# Reshaping a nanobody against ribosomal protein uL23

The target was large ribosomal subunit protein uL23 from Picrophilus torridus.

Target sequence: MDYIISPIVTEKTTLMMEKENKITFLVNRKATKEAIKNEVEARFNVKVAKVNMMIAKNGKKAIVTLAKDFSAEEVGGRMGIF

Starting nanobody, numbered sequentially: QVQLVESGGGLVQAGGSLRLSCGASGTGFSIISMGWYRQASGKQRELVASITFFGDTEYADSVKGRFTISRDNAKNTVYLQMNSLKPEDTAVYYCKADVWLDDEDYDYWGQGTQVTVSS

Predicted complex (target, then binder):
């Protein structure tokens, strides 16, 4: 089951990709930190250092920090954000 | 706020092709999915095609194999390639975007573009 719905792309989340190596996703309400980590690692062929979850009205947001050897900006480019 | 602008409609003979485009403009939003709906005179608006950020598509049975939806995520633009057009495809075509803004989902609609298919 795919838990990641889409990236959340704003000026704030773009800065987080650049400055903090973080990507923000809208995720399914039933998603867990482990499920998000596994899906991100599999989908983008990266390693995840950390996942923070936050509640939103229509689901959850997940802030995913990539391991230092991987670039959130590079993943963003592969998703077509740029 | 978000604004959707459609283009590419017009008059075409049966069997012909048209390509519709719809661009989303504004600030502070993220596009979750985009799609096309159509409304023929005297009928209810119906889904034609939709596409998610990651490229998953859905089509009405009546257009499968003839229409192709695609999107350019960098431009927040969705396209509908319409081939083998039939008079039954005559309708106003509306772009729809499902948008994430301020931690909520919103639907935004374009103003519509007329497609007329003559026999």
């Amino acid at each position: 089951m795919d838990y990641i719905i889409s990236p959340i792309v704003t000026e704030k989340t773009t800065l987080m990709m650049e400055k903090e190596n973080k990507i923000t996703f809208l995720v399914n309400r039933k998603a867990t930190k482990e499920a998000i980590k596994n899906e991100v690692e599999a989908r983008f062929n990266v390693k995840v250092a950390k996942v923070n979850m936050m509640i939103a009205k229509n689901g959850k947001k997940a802030i995913v920090t990539l391991a230092k050897d991987f670039s959130a900006e590079e993943v963003g480019g592969r998703m077509g954000i740029f | 706020q978000v604004q959707l602008v459609e283009s590419g409609g017009g008059l075409v003979q049966a069997g012909g092709s048209l390509r519709l485009s719809c661009g989303a403009s504004g600030t502070g939003f993220s596009i979750i999915s985009m799609g096309w709906y159509r409304q023929a005179s005297g009928k209810q608006r119906e889904l034609v095609a939709s596409i998610t950020f990651f490229g998953d598509t859905e089509y009405a049975d009546s257009v499968k194999g003839r229409f192709t939806i695609s999107r350019d995520n960098a431009k927040n633009t969705v396209y509908l390639q319409m081939n083998s057009l039939k008079p039954e495809d005559t309708a106003v075509y509306y772009c729809k975007a499902d948008v994430w803004l301020d931690d909520e989902d919103y639907d935004y609609w374009g103003q519509g573009t007329q497609v007329t298919v003559s026999s």

Every structure and binding effect described here was computed rather than measured.

## The far end of CDR3

Step 1 made the substitution p.Asp105Leu, replacing a binder aspartate that rested against target Asn58. Predicted binding strength was far higher than for the starting design, and the variant became the running best. The leucine only grazed target Leu26 and Asn58, so direct packing hardly explained the gain. This spot may prefer a sizeable nonpolar side chain to a charge.

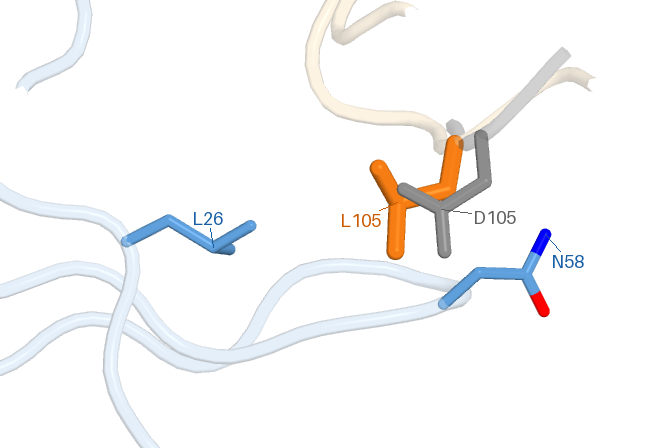
The p.Asp105Leu substitution, with the old side chain in gray, the new one in orange, and target Leu26 and Asn58 in blue. Dashes in these pictures mark polar contacts in a single prediction; the text goes by what most predictions agree on, which may be fewer bonds.

Step 2, p.Tyr106Val, changed a neighbor with no lasting target contact. The affinity prediction came back about level, and the running best stayed. Valine did not engage the target either, which probably explained the tolerance.

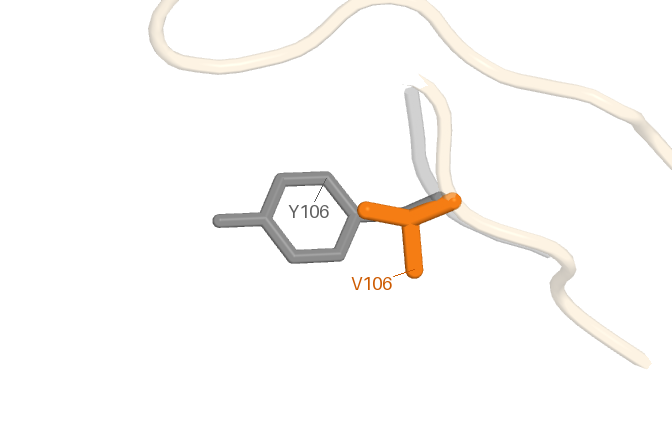
The p.Tyr106Val substitution, with no target residue near enough to draw.

## The hydrophobic patch and its flanks

Step 3 paired p.Phe54Met with p.Glu104Trp. Binder Phe54 had nestled among target Ile4, Pro7, Arg43, Phe44 and Met79, while Glu104 formed a salt bridge with target Lys57. Modeling suggested that the binder lost affinity. Methionine kept only Pro7 and Met79, and tryptophan lay against target Lys57 and Asn58 without the charge pairing. Either loss could have been responsible.

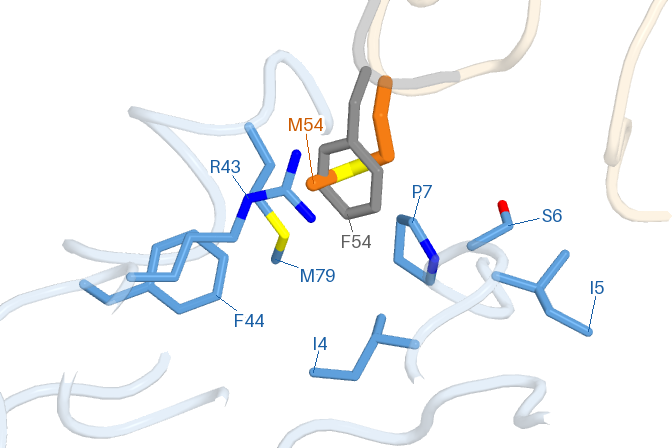
The p.Phe54Met substitution amid target Ile4, Pro7, Arg43, Phe44 and Met79.

Step 4 combined p.Ile32Val, at a residue touching target Ser6 and Leu26, with p.Phe54Tyr in the hydrophobic patch. Computed binding was far weaker than for the running best. Valine kept its partners, but tyrosine lost target Phe44 and Met79, perhaps because its hydroxyl suited those greasy surroundings poorly.

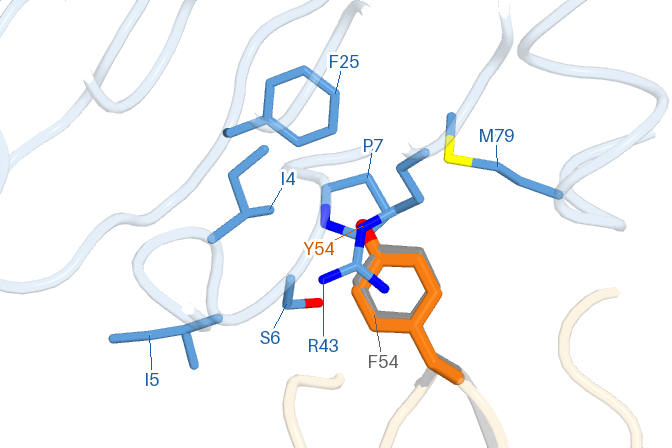
The p.Phe54Tyr substitution beside target Ile4, Pro7, Phe25, Arg43 and Met79.

Step 5 introduced p.Phe29Tyr, p.Ser30Ala and p.Phe53Leu. Binder Phe29 had brushed target Val9 and Thr10, Ser30 had touched target Ile8 and Val9 and hydrogen-bonded to the latter's backbone, and Phe53 had covered target Ser6, Pro7 and Met79. The affinity prediction dropped sharply, and no reliable binding pose emerged. Losing the serine hydroxyl or the Phe53 ring could each have contributed.

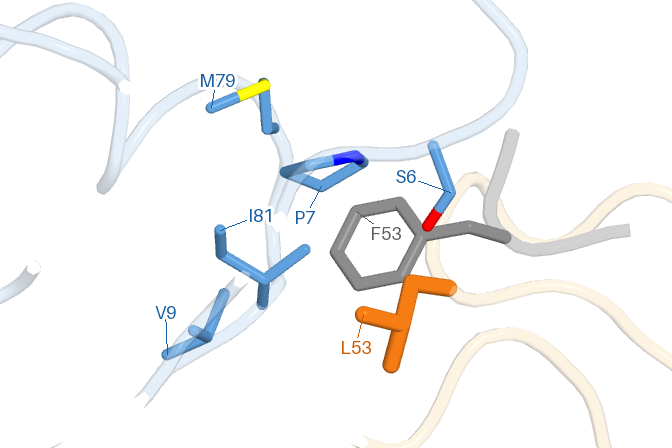
The p.Phe53Leu substitution near target Ser6, Pro7, Met79 and Ile81.

## The CDR3 salt bridges and CDR1

Step 6, p.Asp103Ile, replaced the binder's salt-bridge partner for target Lys61. In the model, the binder lost affinity. Isoleucine merely skimmed target Ala56 and Lys57, apparently too little packing to repay the missing charge pair.

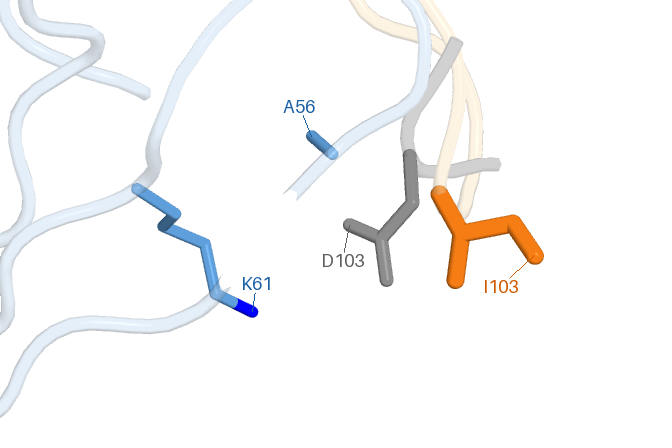
The p.Asp103Ile substitution beside target Ala56 and Lys61.

Step 7 brought together p.Ser30His, p.Ile32Val and p.Glu104Pro. The original residues had, respectively, bonded to the target's Val9 backbone, touched its Ser6 and Leu26, and paired with its Lys57. Predicted binding was far below the running best, and the variant could not be placed with confidence. Histidine may have crowded the target backbone, while proline removed a charge and could have distorted CDR3.

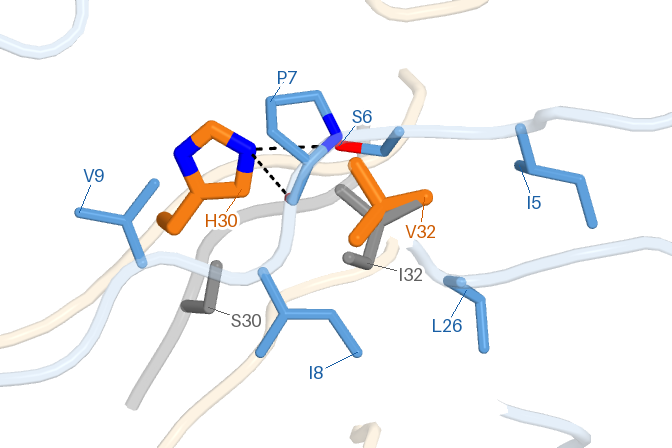
The p.Ser30His and p.Ile32Val substitutions with target Ser6, Ile8, Val9 and Leu26.

Step 8 tested p.Ile32Tyr alone, where isoleucine had met target Ser6 and Leu26. The affinity forecast pointed down. Tyrosine kept Leu26 but traded Ser6 for target Ile5, suggesting that a large ring with a polar tip fitted less comfortably than a compact aliphatic group.

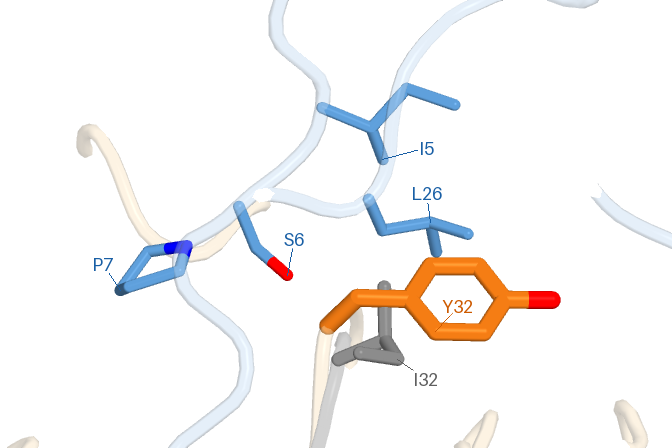
The p.Ile32Tyr substitution with target Ile5, Ser6, Pro7 and Leu26.

## Across the binding loops

Step 9 made p.Gly28Asn, p.Ser30Lys and p.Phe54Ile. Binder Gly28 had just reached target Thr10, Ser30 held the backbone hydrogen bond, and Phe54 filled the hydrophobic patch. Modeling indicated a large loss of affinity. With no trustworthy pose, contacts could not explain it, although the hydrogen bond and aromatic packing were plausible casualties.

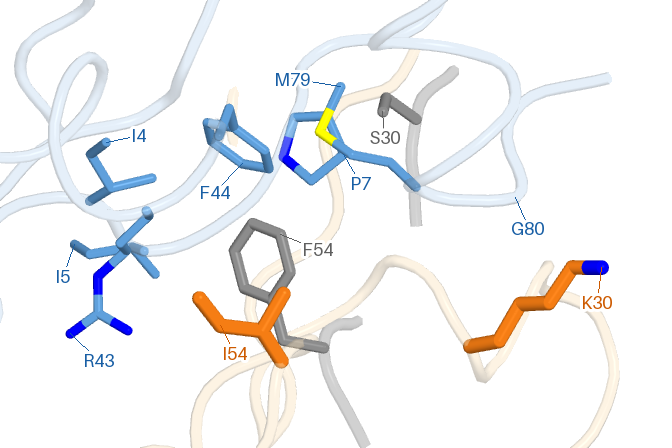
The p.Phe54Ile and p.Ser30Lys substitutions with target Ile4, Pro7, Phe44 and Met79.

Step 10 paired p.Phe29Leu with p.Leu105Ser. Both old residues made only glancing contact, Phe29 with target Val9 and Thr10, and Leu105 with target Leu26 and Asn58. Modeled binding strength was lower than for the running best. Leu29 still brushed Val9, and Ser105 gained a hydrogen bond to Asn58. Such bonds compete with water, so this one may have been worth less than the nonpolar bulk removed.

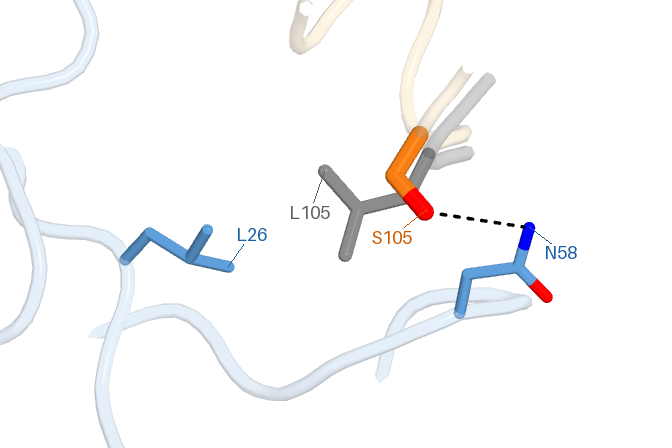
The p.Leu105Ser substitution beside target Leu26 and Asn58.

Step 11 applied p.Ser30Asp and p.Phe54Tyr to the residues holding the target's Val9 backbone and hydrophobic patch. Expected affinity fell steeply, leaving no dependable pose. Tyr54 had still allowed one in step 4, which cast suspicion on aspartate, whose charged side chain cannot donate a hydrogen bond as serine can.

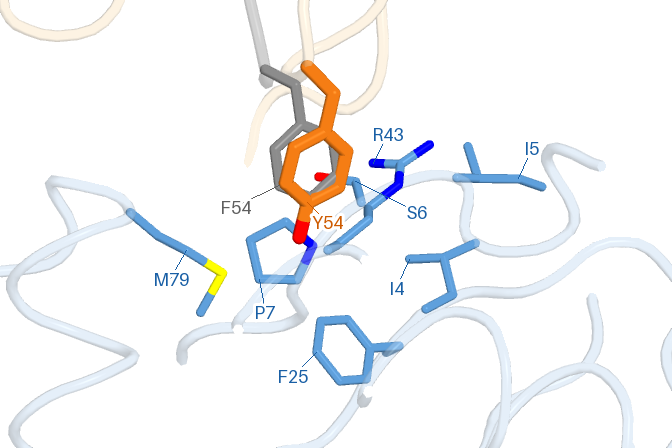
The p.Phe54Tyr substitution among target Ile4, Pro7, Arg43 and Met79.

Step 12 joined p.Ser30Lys to p.Ile32Tyr, changing the CDR1 residues that met target Ser6, Ile8, Val9 and Leu26. The model suggested that the binder lost much of its affinity, and its placement became uncertain. Since p.Ile32Tyr alone had been milder, the extra damage pointed to lysine, probably too long for the serine's niche.

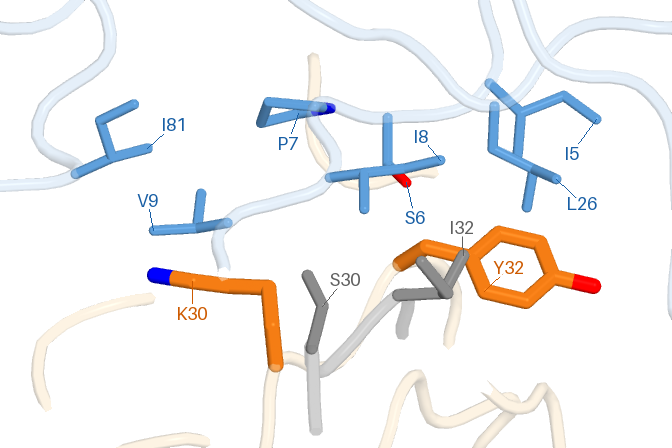
The p.Ile32Tyr and p.Ser30Lys substitutions with target Ser6, Ile8, Val9 and Leu26.

Step 13 combined p.Phe53Leu, p.Asp103Ile and p.Glu104Ile, replacing the ring on target Ser6, Pro7 and Met79 and the acids paired with target Lys61 and Lys57. Binding was predicted to be far weaker than for the running best, with no convincing pose. Step 6 had already implicated p.Asp103Ile, and losing another salt bridge and a ring probably compounded it.

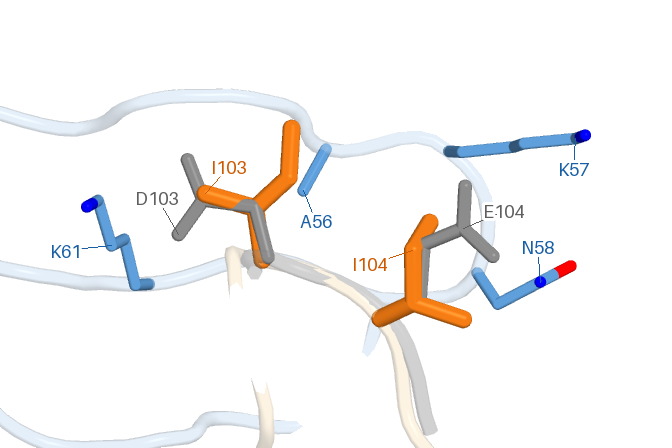
The p.Asp103Ile and p.Glu104Ile substitutions, laid onto the earlier design's pose, near target Lys57 and Lys61.

Step 14 made p.Trp100Phe and p.Leu105Pro. Binder Trp100 had spanned target Ile8, Leu26, Ala56 and Gly59, while Leu105 grazed target Leu26 and Asn58. The affinity estimate went down. Phenylalanine reached only Ile8 and Leu26, and proline settled against Asn58. The smaller ring, a stiffer loop, or both may have been to blame.

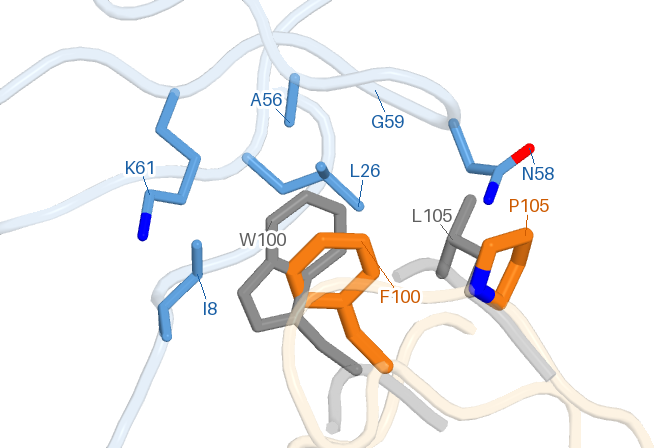
The p.Trp100Phe and p.Leu105Pro substitutions with target Ile8, Leu26, Ala56, Asn58 and Gly59.

## CDR2 and the edge of CDR3

Step 15 paired p.Phe54Trp, in the hydrophobic patch, with p.Leu105Tyr, at the light contact with target Leu26 and Asn58. Modeling suggested a gain in affinity, making this the running best. Tryptophan kept most of the patch and hydrogen-bonded to the backbone of target Ile4 and Ile5, while tyrosine sat against Leu26. Either larger ring could have helped, since neither was tested alone.

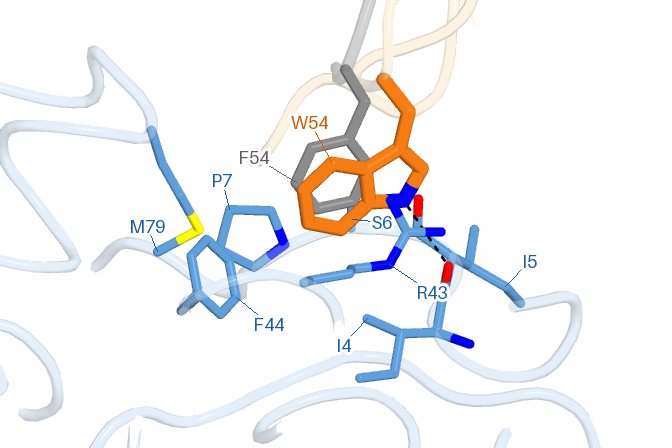
The p.Phe54Trp substitution amid target Ile4, Ile5, Arg43, Phe44 and Met79.

Step 16 introduced p.Thr52Lys, p.Trp54Phe and p.Tyr106Val. Of the old residues, only Trp54 had steadily engaged the target, through the patch and its backbone. Predicted binding strength rose above the running best, and all three substitutions were kept. Phenylalanine gave up the hydrogen bonds but added packing against target Ile5 and Pro7, and binder Asp103 gained a backbone hydrogen bond with target Asn58. Lys52 and Val106 made no lasting contact, so the source of the gain remained unclear.

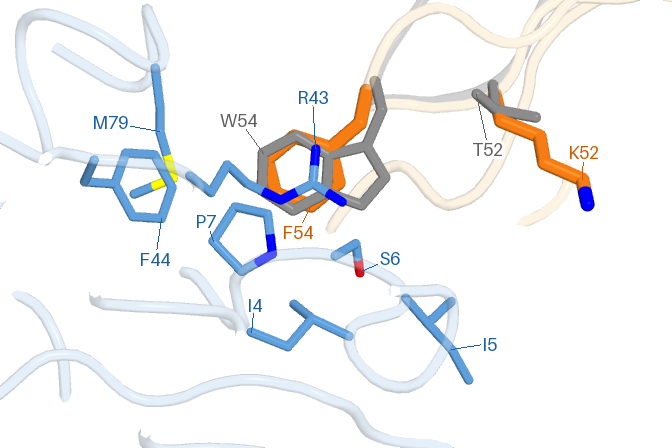
The p.Trp54Phe and p.Thr52Lys substitutions with target Ile4, Ile5, Pro7, Phe44 and Met79.

## The whole interface

The best design overall came from step 16. It differed from the start by p.Thr52Lys, p.Asp105Tyr and p.Tyr106Val, and was predicted to bind far better, with a confidently modeled interface.

Final sequence: QVQLVESGGGLVQAGGSLRLSCGASGTGFSIISMGWYRQASGKQRELVASIKFFGDTEYADSVKGRFTISRDNAKNTVYLQMNSLKPEDTAVYYCKADVWLDDEYVDYWGQGTQVTVSS

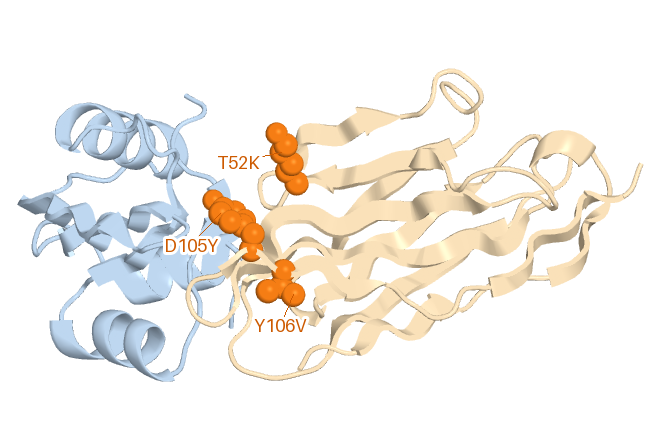
The final complex, with the target in pale blue, the binder in pale orange, and side chains that differ from the start as orange spheres.

Against this target, the predictions favored an aromatic core on the binder: Phe53 and a phenylalanine or tryptophan at position 54 for the patch around target Pro7 and Met79, with Trp100 over target Ile8 and Leu26. Around that core, they favored a small serine at position 30 bonding to the target's Val9 backbone, isoleucine at 32, and aspartate at 103 facing target Lys61. Position 105 did best with leucine or tyrosine near target Leu26, and replacing its aspartate with leucine gave the clearest single gain.

The predictions disfavored lysine at binder position 30, tyrosine at 32 and isoleucine at 103. Every variant that replaced Ser30, shrank a core aromatic or put tyrosine at 54 also fared worse in the models, although each carried other substitutions that may have shared the blame.